# Designing a Minibinder for an Hpt Domain from *Eisenbergiella tayi*

The target is an Hpt domain-containing protein from *Eisenbergiella tayi*, and the binder is an 81-residue minibinder.

Target sequence: MKFLKMVLKDTSFKDLCDAMEEQDYEKAFRAVHTLKGVLLNLGLTVQGRYAAALTEALRGRQENEEIKPLFTQLVSSYGEMCSAIKELAETSETGGIQNG

Starting binder: SSEEAAKRLAEILKRGTEKIMEYAKKKGLPPEEVIEMFLDFLGEAMKEYGPGVPDDEAFRLYIRAIKYFLELLEKYEEEQQ

Predicted complex (target, then binder):
């Protein structure tokens, strides 16, 4: 849970948002490439895969039809992770078995 | 009209974000919970009110909502310290 806050407040995510709004695909590529590294380093594999896909879509540094859906999927994946973690925490307090 | 749909989406995103922050402040929610609420809200709002908005405009409104939320969240965290 604390990793989600760290990722959303990370400068690379803010830079990515700014770049997307400005349609500055050079800046967007640099930001998402850094963000991918952050996500993978934190063990956020699903989010890291979305960031990697967006990195590849932005490698050409120009608009294409994959960019917006991939960015949206990346953001949406944070919400899905949050919901899953919250459900586990509510049902799996200290007394639960977490061997799975 | 698409202009009316875009105006409605913008209003929903702004008002909903502000109400999430008002609720969080009233309840003293930890920032991680506020983030979860916002992301759930954002997804539902785009699903419900995004149809009818031109793709580029809907995306800009989506990005602006995220940026606005992050600004409000930063202030929220400062106020709790």
């Amino acid at each position: 849970m604390k990793f989600l806050k760290m990722v959303l407040k990370d400068t690379s995510f803010k830079d990515l948002c700014d770049a997307m709004e400005e349609q500055d695909y050079e800046k967007a590529f640099r930001a998402v490439h850094t963000l991918k590294g952050v996500l993978l380093n934190l063990g956020l594999t699903v989010q890291g895969r979305y960031a990697a896909a967006l990195t590849e879509a932005l490698r050409g540094r120009q608009e294409n039809e994959e960019i917006k859906p991939l960015f949206t999927q990346l953001v949406s994946s944070y919400g899905e992770m949050c919901s899953a973690i919250k459900e586990l925490a509510e049902t799996s307090e200290t007394g639960g078995i977490q061997n799975g | 009209s698409s202009e009316e749909a875009a105006k409605r989406l913008a209003e929903i995103l702004k008002r909903g974000t502000e109400k999430i922050m008002e609720y969080a402040k009233k309840k003293g929610l930890p920032p991680e919970e506020v983030i979860e609420m916002f992301l759930d809200f954002l997804g539902e709002a785009m699903k419900e009110y995004g149809p009818g908005v031109p793709d580029d405009e809907a995306f800009r409104l989506y990005i602006r909502a995220i940026k606005y939320f992050l600004e409000l969240l930063e202030k929220y965290e400062e106020e709790q310290q």

Structures and binding outcomes here are all computed predictions, not laboratory results.

## Helix 2 and the start of helix 3

The first candidate carried two edits to the starting design, the first baseline: E33->D in the binder's helix 2 and D55->L near the start of helix 3. The modelled interaction got weaker, so the baseline stayed as it was. Both original acids sat at the rim, E33 just reaching the target's K86 and D55 just reaching its K68. The model did not settle on a placement for the edited binder, so its new contacts can't be read. Leucine has no charge to offer a lysine, which may have counted against D55->L, but the two edits were not separated.

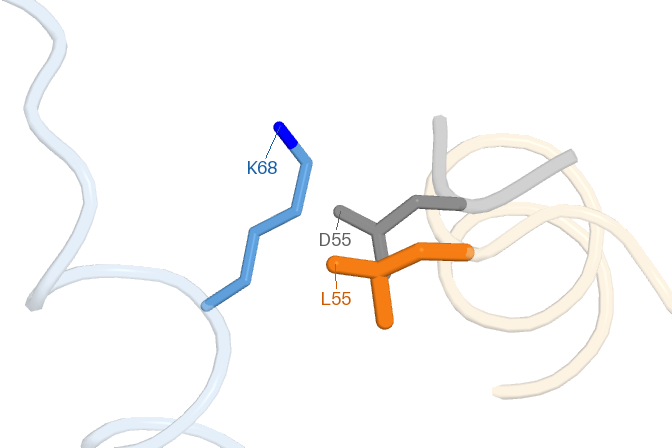
Close-up of D55->L near the target's K68, with the old side chain in gray, the new one in orange and the target's residues in blue. Here and below, any dashes link polar atoms that lie close in one sampled model; the discussion ignores those that don't recur across predictions.

The second candidate combined E36->S on helix 2 with F59->L on helix 3. The modelled interaction got weaker again, and the baseline was kept. E36 had rested against the target's C82 and K86, while F59 had filled a space between M20, K68 and F71. No reliable placement came back for the variant. Both new side chains are smaller than the ones they replaced, so lost contact area is a reasonable suspicion, though which edit mattered more is unknown.

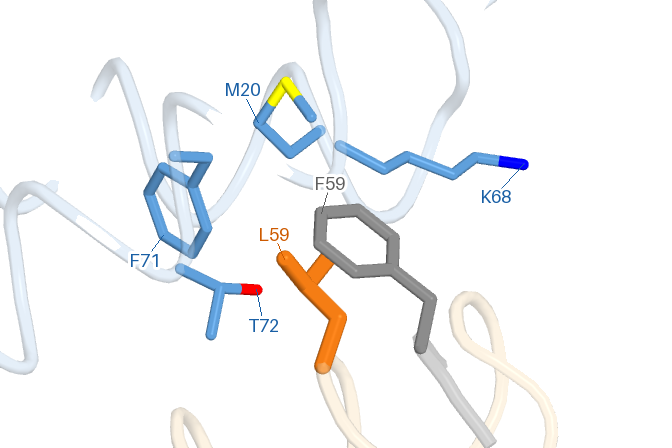
Close-up of F59->L beside the target's M20, K68, F71 and T72.

Four edits came next: E32->N and E33->D on helix 2, with F59->Q and I63->S on helix 3. This candidate's modelled interaction became much weaker, and the baseline did not change. In the baseline, I63 sat one helical turn after F59 and touched the target's C17, M20, E21 and F71, making the two residues neighbors in a largely greasy patch. E32 lay against M1 and K5 on another part of the target. Putting polar side chains at 59 and 63 probably suited that patch poorly, but four simultaneous edits leave the blame shared.

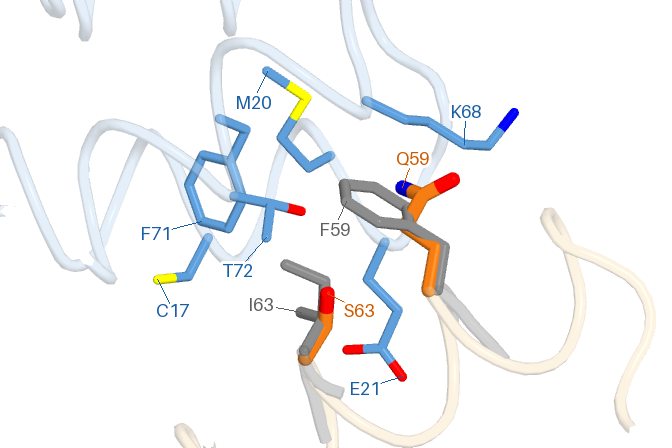
Close-up of F59->Q and I63->S, laid onto the earlier design's pose, near the target's C17, M20, E21, K68, F71 and T72.

The next candidate had P31->A at the start of helix 2 and D40->A further along it. The modelled interaction was essentially unchanged, so the baseline stood. P31 had rested on the target's K5, and the smaller alanine only grazed it. D40 had just reached G79, and A40 had no lasting contact with the target. Both side chains had made modest contacts to begin with, which may be why trimming them cost so little.

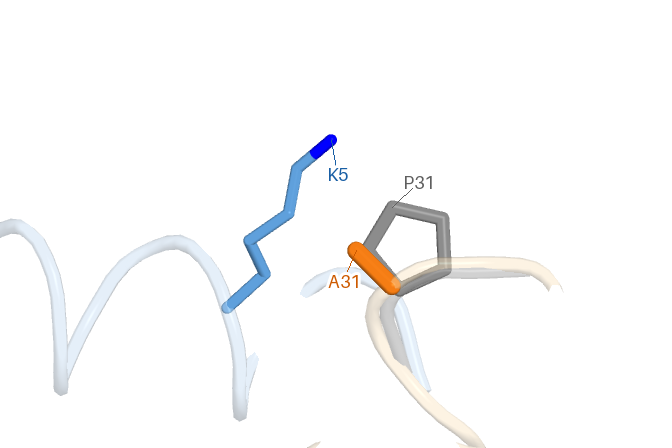
Close-up of P31->A beside the target's K5.

## Residue 36 and the middle of helix 3

Position 36 came up again in a candidate with E36->Q on helix 2 and E74->D near the end of helix 3. Its modelled interaction got stronger, and both edits were carried forward into a new baseline. Q36 touched the target's G79 and C82, and its side chain made a hydrogen bond to the backbone of S83; the old contact with K86 was gone. D74 formed salt bridges with the target's K9 and K14, where E74 had only brushed K14. E77, unedited, also settled against K5. Opposite charges meeting at 74 is a plausible part of the gain, but the pair was tested together and the credit can't be divided.

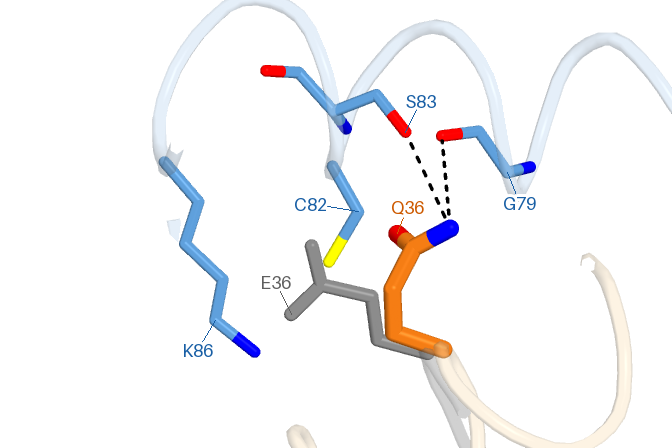
Close-up of E36->Q near the target's G79, C82, S83 and K86.

From that baseline, a candidate took D56->S and I66->V, both on helix 3. The modelled interaction became much weaker, and neither edit was kept. D56 had made a salt bridge with the target's K68, although it also sat close to the like-charged E63. I66 had packed against F13 and V75. The variant had no dependable placement. Serine cannot replace the charge pairing with K68, which is a likely cost; how much the slightly smaller valine added is unclear.

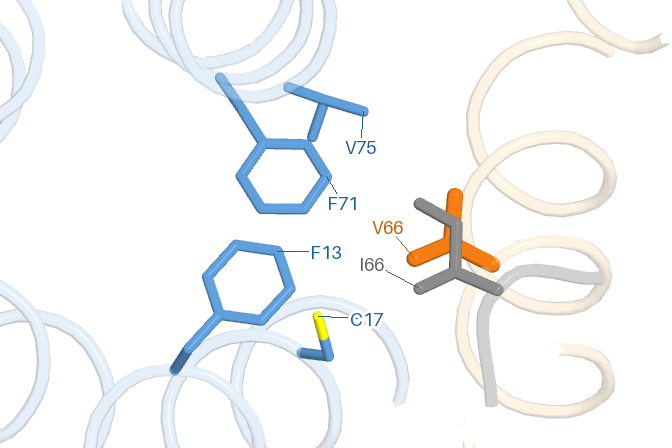
Close-up of I66->V near the target's F13, C17, F71 and V75.

I35->M on helix 2 was then paired with F59->V on helix 3. Again the modelled interaction was much weaker, and the baseline remained. I35 had nestled among the target's L4, K5 and L8, and F59 among M20, K68 and F71. With no trustworthy pose for the variant, the new contacts are unknown. Valine is much smaller than phenylalanine and has no aromatic ring, so a poorly filled space at 59 is one likely factor, while the effect of I35->M stays hidden behind it.

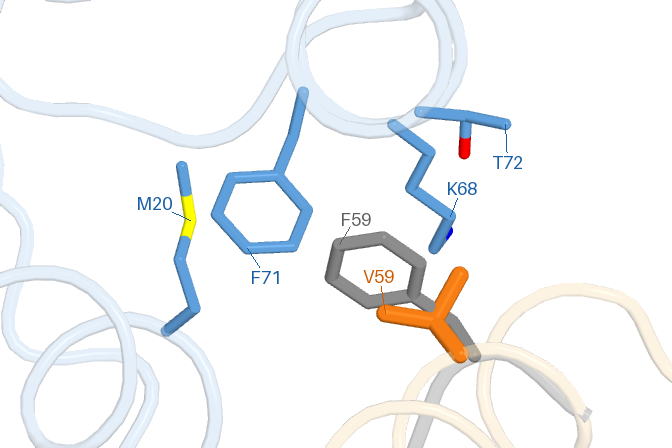
Close-up of F59->V, laid onto the earlier design's pose, near the target's M20, K68, F71 and T72.

Another candidate joined Q36->T on helix 2 to F59->Q on helix 3. The modelled interaction fell off sharply, and the baseline held. Threonine replaced the glutamine that touched G79 and C82 and hydrogen-bonded to the backbone of the target's S83. At 59, a polar side chain replaced the aromatic one beside M20, K68 and F71. The prediction did not converge on a clear pose. Glutamine's polarity probably fits poorly beside M20 and F71, but Q36->T may have done harm as well.

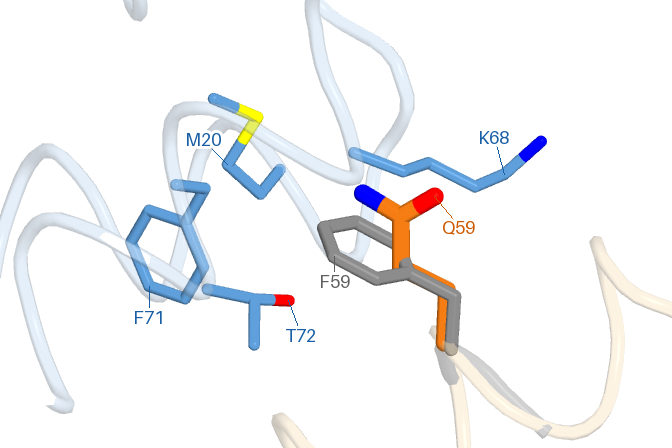
Close-up of F59->Q, laid onto the earlier design's pose, near the target's M20, K68, F71 and T72.

## Helix 1, the loop and the outer side of helix 2

Four edits spread across the binder followed: K14->R on helix 1, P30->S in the loop before helix 2, G43->P on helix 2 and D55->E on helix 3. The modelled interaction got stronger, and all four edits joined the baseline. The binder's own residues 14, 30 and 43 touched nothing on the target before or after. D55 had only grazed the target's K68, and E55 made no lasting contact at all. Elsewhere, P31 rested on K5. That one contact hardly accounts for the gain, and the others offer no explanation.

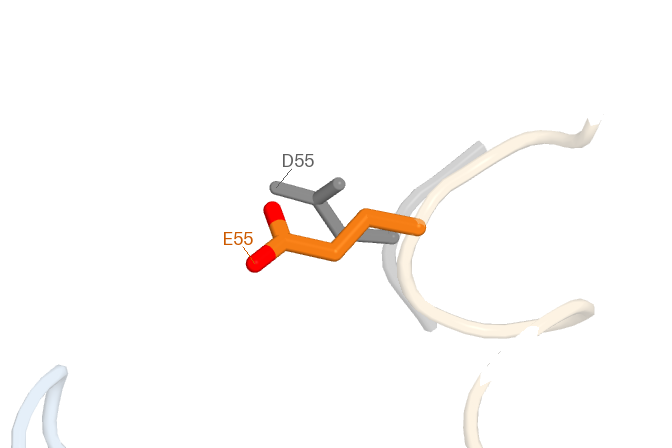
Close-up of D55->E, with no target residue close enough to be drawn.

V34->I and Y49->E, both on helix 2, made up the next candidate. The modelled interaction got stronger once more, and both edits were carried forward. Neither position met the target before or after the edits, and no other contact was newly formed. The contacts therefore don't explain this result. An effect on the binder's own fold is possible, but nothing here shows it.

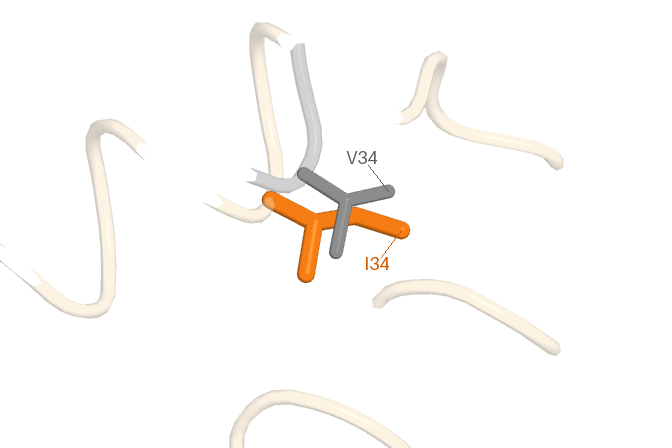
Close-up of V34->I, with no target residue close enough to be drawn.

## The end of helix 3 and the face of helix 2

Helix 3 was edited at two places in the next candidate, R60->G and E77->Q. The modelled interaction became much weaker, and the baseline was unchanged. R60 had just reached the target's E21. E77 had done more, lying against K5 and forming salt bridges with both K5 and K9. The edited binder had no clear placement. Glutamine is close to glutamate in size but carries no charge, so losing those salt bridges is a likely cost. Glycine tends to loosen helices, however, so R60->G can't be ruled out as a cause.

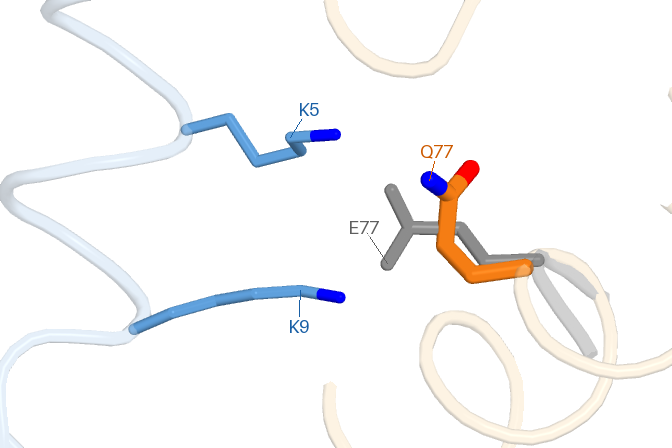
Close-up of E77->Q, laid onto the earlier design's pose, near the target's K5 and K9.

Four gentle edits were combined next: P31->A on helix 2, and Y62->F, I63->V and Y68->F on helix 3. The modelled interaction was about the same, so the baseline was retained. A31 still rested on the target's K5. F62 kept all of Y62's neighbors, F71, T72 and V75. V63 held on to C17 and M20, touching E21 where I63 had touched F71. Position 68 faced no target residue either way. Because the new side chains resemble the old ones and kept most of the contacts, a flat result is unsurprising.

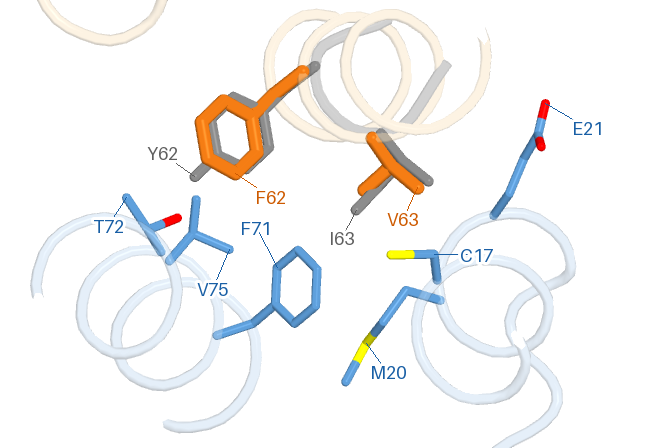
Close-up of Y62->F and I63->V near the target's C17, M20, E21, F71, T72 and V75.

The next candidate held E32->K on helix 2 and D74->H on helix 3. Its modelled interaction was much weaker, and the baseline stayed in place. E32 had lain against the target's M1 and K2, whereas K32 only skimmed S83. H74 lost D74's salt bridges with K9 and K14. The whole pose shifted: P31 came away from K5, and I35 left L4 and K5 for G79. Removing two acids from a lysine-rich edge, and adding a positive charge there, probably worked against the binder.

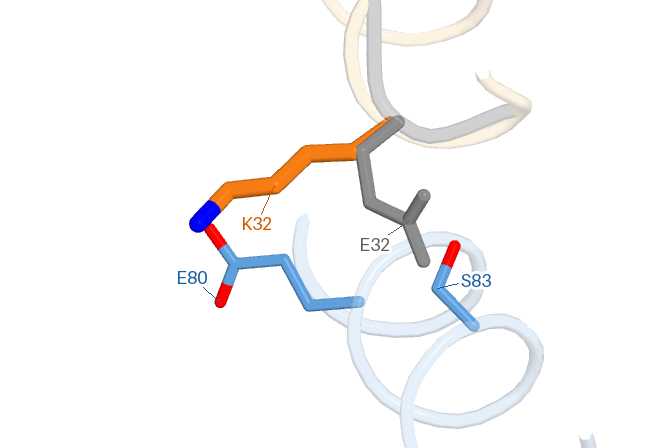
Close-up of E32->K, with the old binder laid onto the new pose, near the target's E80 and S83.

## Helix 3 from residue 56 to residue 70

Two asparagines arrived together on helix 3, D56->N and L70->N. The modelled interaction became much weaker, and the baseline was kept. D56 had again been paired with the target's K68 while lying near E63, and L70 had packed on F13. No firm placement emerged for the variant. Asparagine carries no charge to pair with K68 and is a more polar partner for F13, so either edit could have contributed.

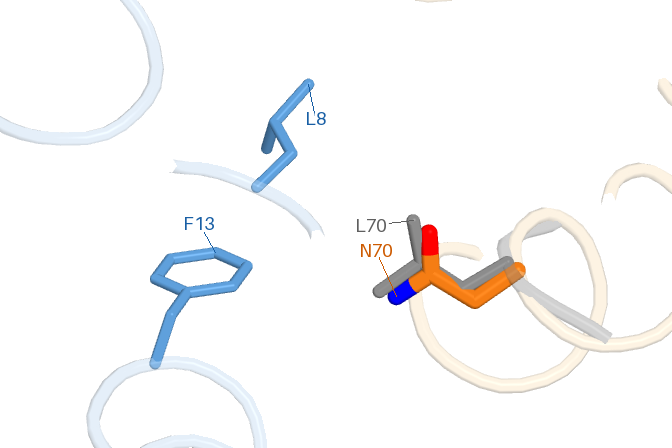
Close-up of L70->N, laid onto the earlier design's pose, near the target's L8 and F13.

L39->K on helix 2 and Y62->R on helix 3 formed the following candidate. Here too the modelled interaction was much weaker, and the baseline did not move. L39 had touched the target's L4, Y78 and G79, and Y62 had packed against F71, T72 and V75. The model found no convincing pose. Both edits put a positive charge where an uncharged side chain had met largely uncharged neighbors, which is probably unfavorable, though their separate effects are unknown.

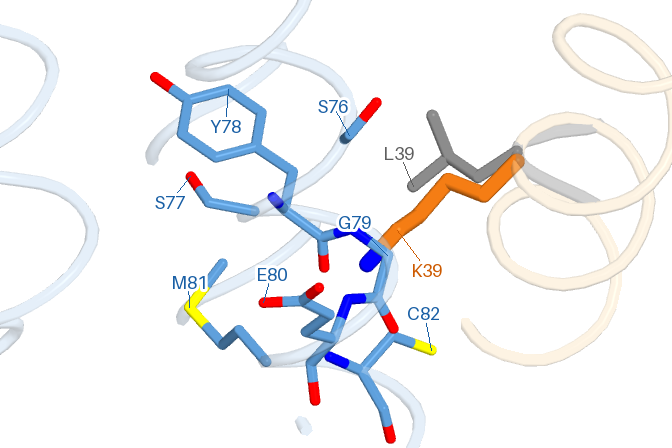
Close-up of L39->K, laid onto the earlier design's pose, near the target's S76, S77, Y78, G79, E80, M81 and C82.

Valine returned to position 63 in a candidate that paired I63->V on helix 3 with Y23->E on helix 1. The modelled interaction got stronger, and both edits entered a new baseline. V63 kept I63's contacts with the target's C17, M20 and F71 and added E21. Nearby, K67 now also touched D18, and L70 touched L8. Residue 23 met nothing on the target before or after. The added contacts may have helped, but I63->V had made no clear difference in its earlier combination, so it can't be given sole credit.

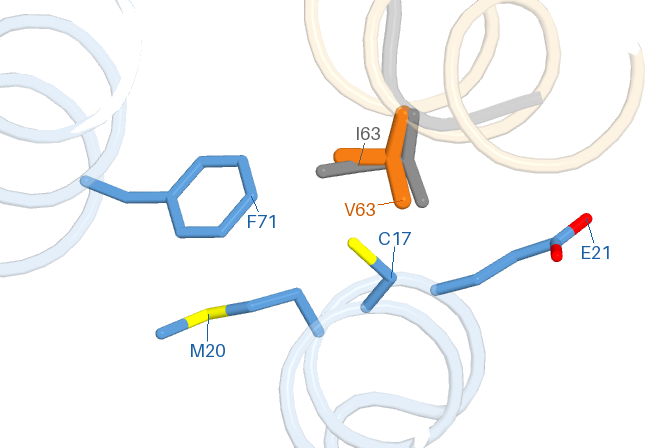
Close-up of I63->V near the target's C17, M20, E21 and F71.

## The edge around the target's M1 and K5

Helix 2 took three edits in the next candidate, E32->R, I35->L and Q36->A, alongside D74->E on helix 3. The modelled interaction got weaker, and the baseline stood. R32 left the target's M1 for C82 and I85. L35 kept L4 but exchanged K5 and L8 for Y78 and C82, and A36 lost touch with C82. E74 no longer bridged K9 and K14, and E77 lost its salt bridge with K5. The weakened charge pairing with the lysines is a likely factor among several.

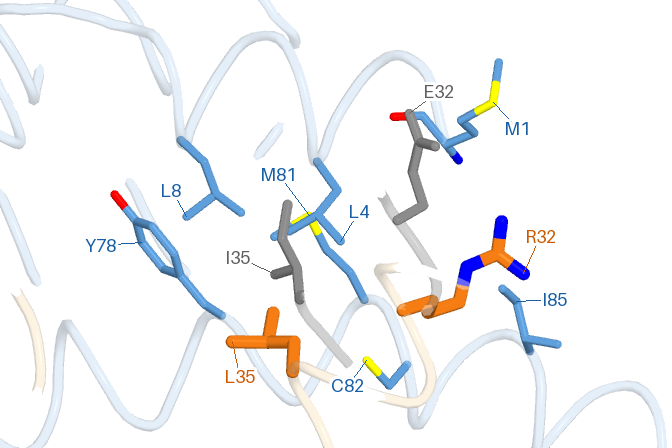
Close-up of E32->R and I35->L near the target's M1, L4, L8, Y78, M81, C82 and I85.

Greasy side chains replaced two acids in a candidate with E32->L on helix 2 and E77->W on helix 3. The modelled interaction got weaker, leaving the baseline as it was. L32 reached more of the target than E32 had, touching M1, L4, C82, I85 and K86. W77 covered L4, K5 and L8, but it could not form E77's salt bridges with K5 and K9. L39 also lost G79. The extra contact apparently did not make up for the lost charge pairing.

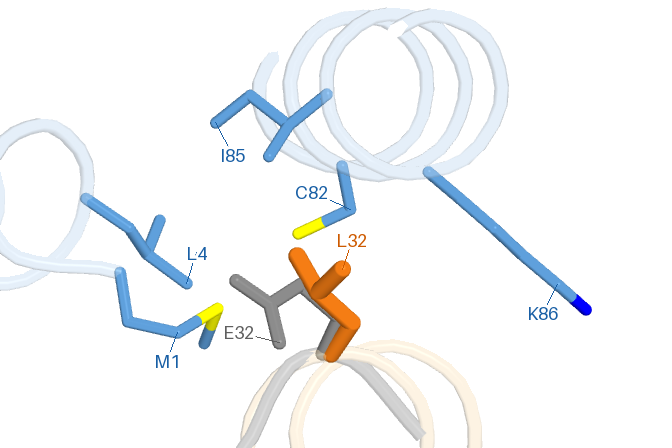
Close-up of E32->L, with the old binder laid onto the new pose, near the target's M1, L4, C82, I85 and K86.

P31->F and L39->A, both on helix 2, were tried together. The modelled interaction got weaker, and the baseline was not replaced. F31 reached L4 and L8 as well as K5, while A39 merely grazed G79 and lost Y78. Q36 gained a side-chain hydrogen bond to the backbone of the target's S83, but I35 lost K5 and D74 lost its salt bridge with K9. Alanine's small size probably left L39's place underfilled, although the bulky F31 may also have disturbed the fit.

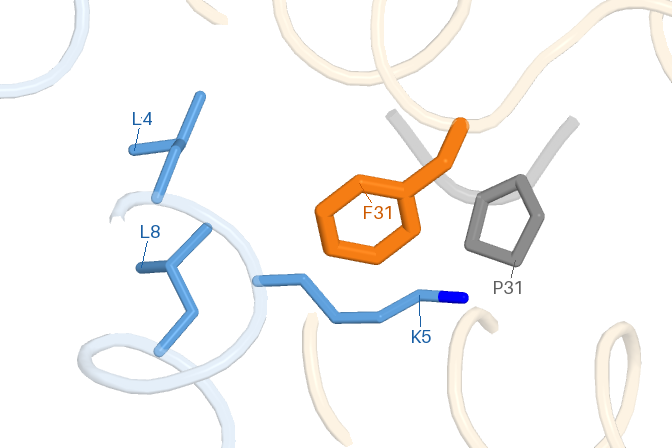
Close-up of P31->F near the target's L4, K5 and L8.

The best design overall was therefore the baseline set by Y23->E and I63->V, which also carried E36->Q, E74->D, K14->R, P30->S, G43->P, D55->E, V34->I and Y49->E. Its modelled interaction was far stronger than the starting design's.

Final binder: SSEEAAKRLAEILRRGTEKIMEEAKKKGLSPEEIIQMFLDFLPEAMKEEGPGVPEDEAFRLYVRAIKYFLELLDKYEEEQQ

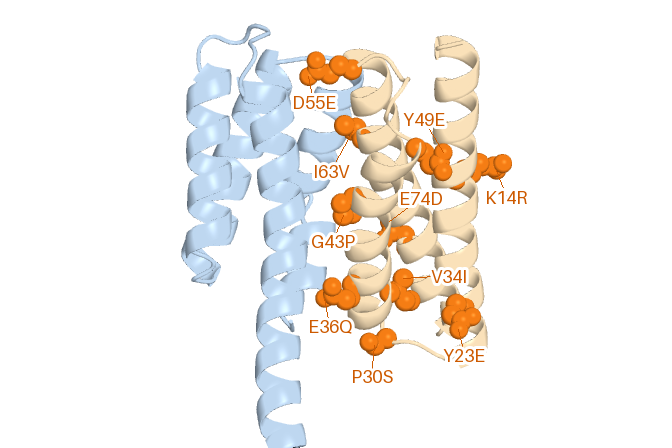
The whole final complex, with the target in pale blue, the binder in pale orange and the side chains that differ from the start as orange spheres.

## What this target wants from a binder

The predictions favor a greasy stripe along helices 2 and 3 with acids around it. On helix 3, F59, Y62, V63, I66 and L70 line the target's C17, M20, F13, F71 and V75. Position 59 favors a large aromatic: leucine, valine and glutamine all appeared in weaker candidates, always with other edits. Position 62 tolerated phenylalanine, and 63 accepted isoleucine or valine, while arginine at 62 and serine at 63 appeared in much weaker candidates. On helix 2, I35 and L39 favor staying as they are, facing L4, L8, Y78 and G79.

The target's lysines favor acidic partners: D56 for K68, D74 for K9 and K14, and E77 for K5 and K9. Every edit that removed one of these acids, or lengthened D74 to glutamate, came in a weaker candidate. E32 is less certain, but none of its four replacements appeared in a stronger one. Q36 is the favored choice beside C82 and S83, and R64 and K67 pair with the target's E21 and D18, though neither was tested by an edit.

The predictions advise against polar or positively charged side chains in the greasy stripe, and against trading acids near the lysines for neutral or basic residues, even when the replacement touches more of the target. P31 has more freedom, since alanine changed little there. Several edits away from the target came with stronger predictions that the contacts can't explain, so those positions deserve testing one at a time.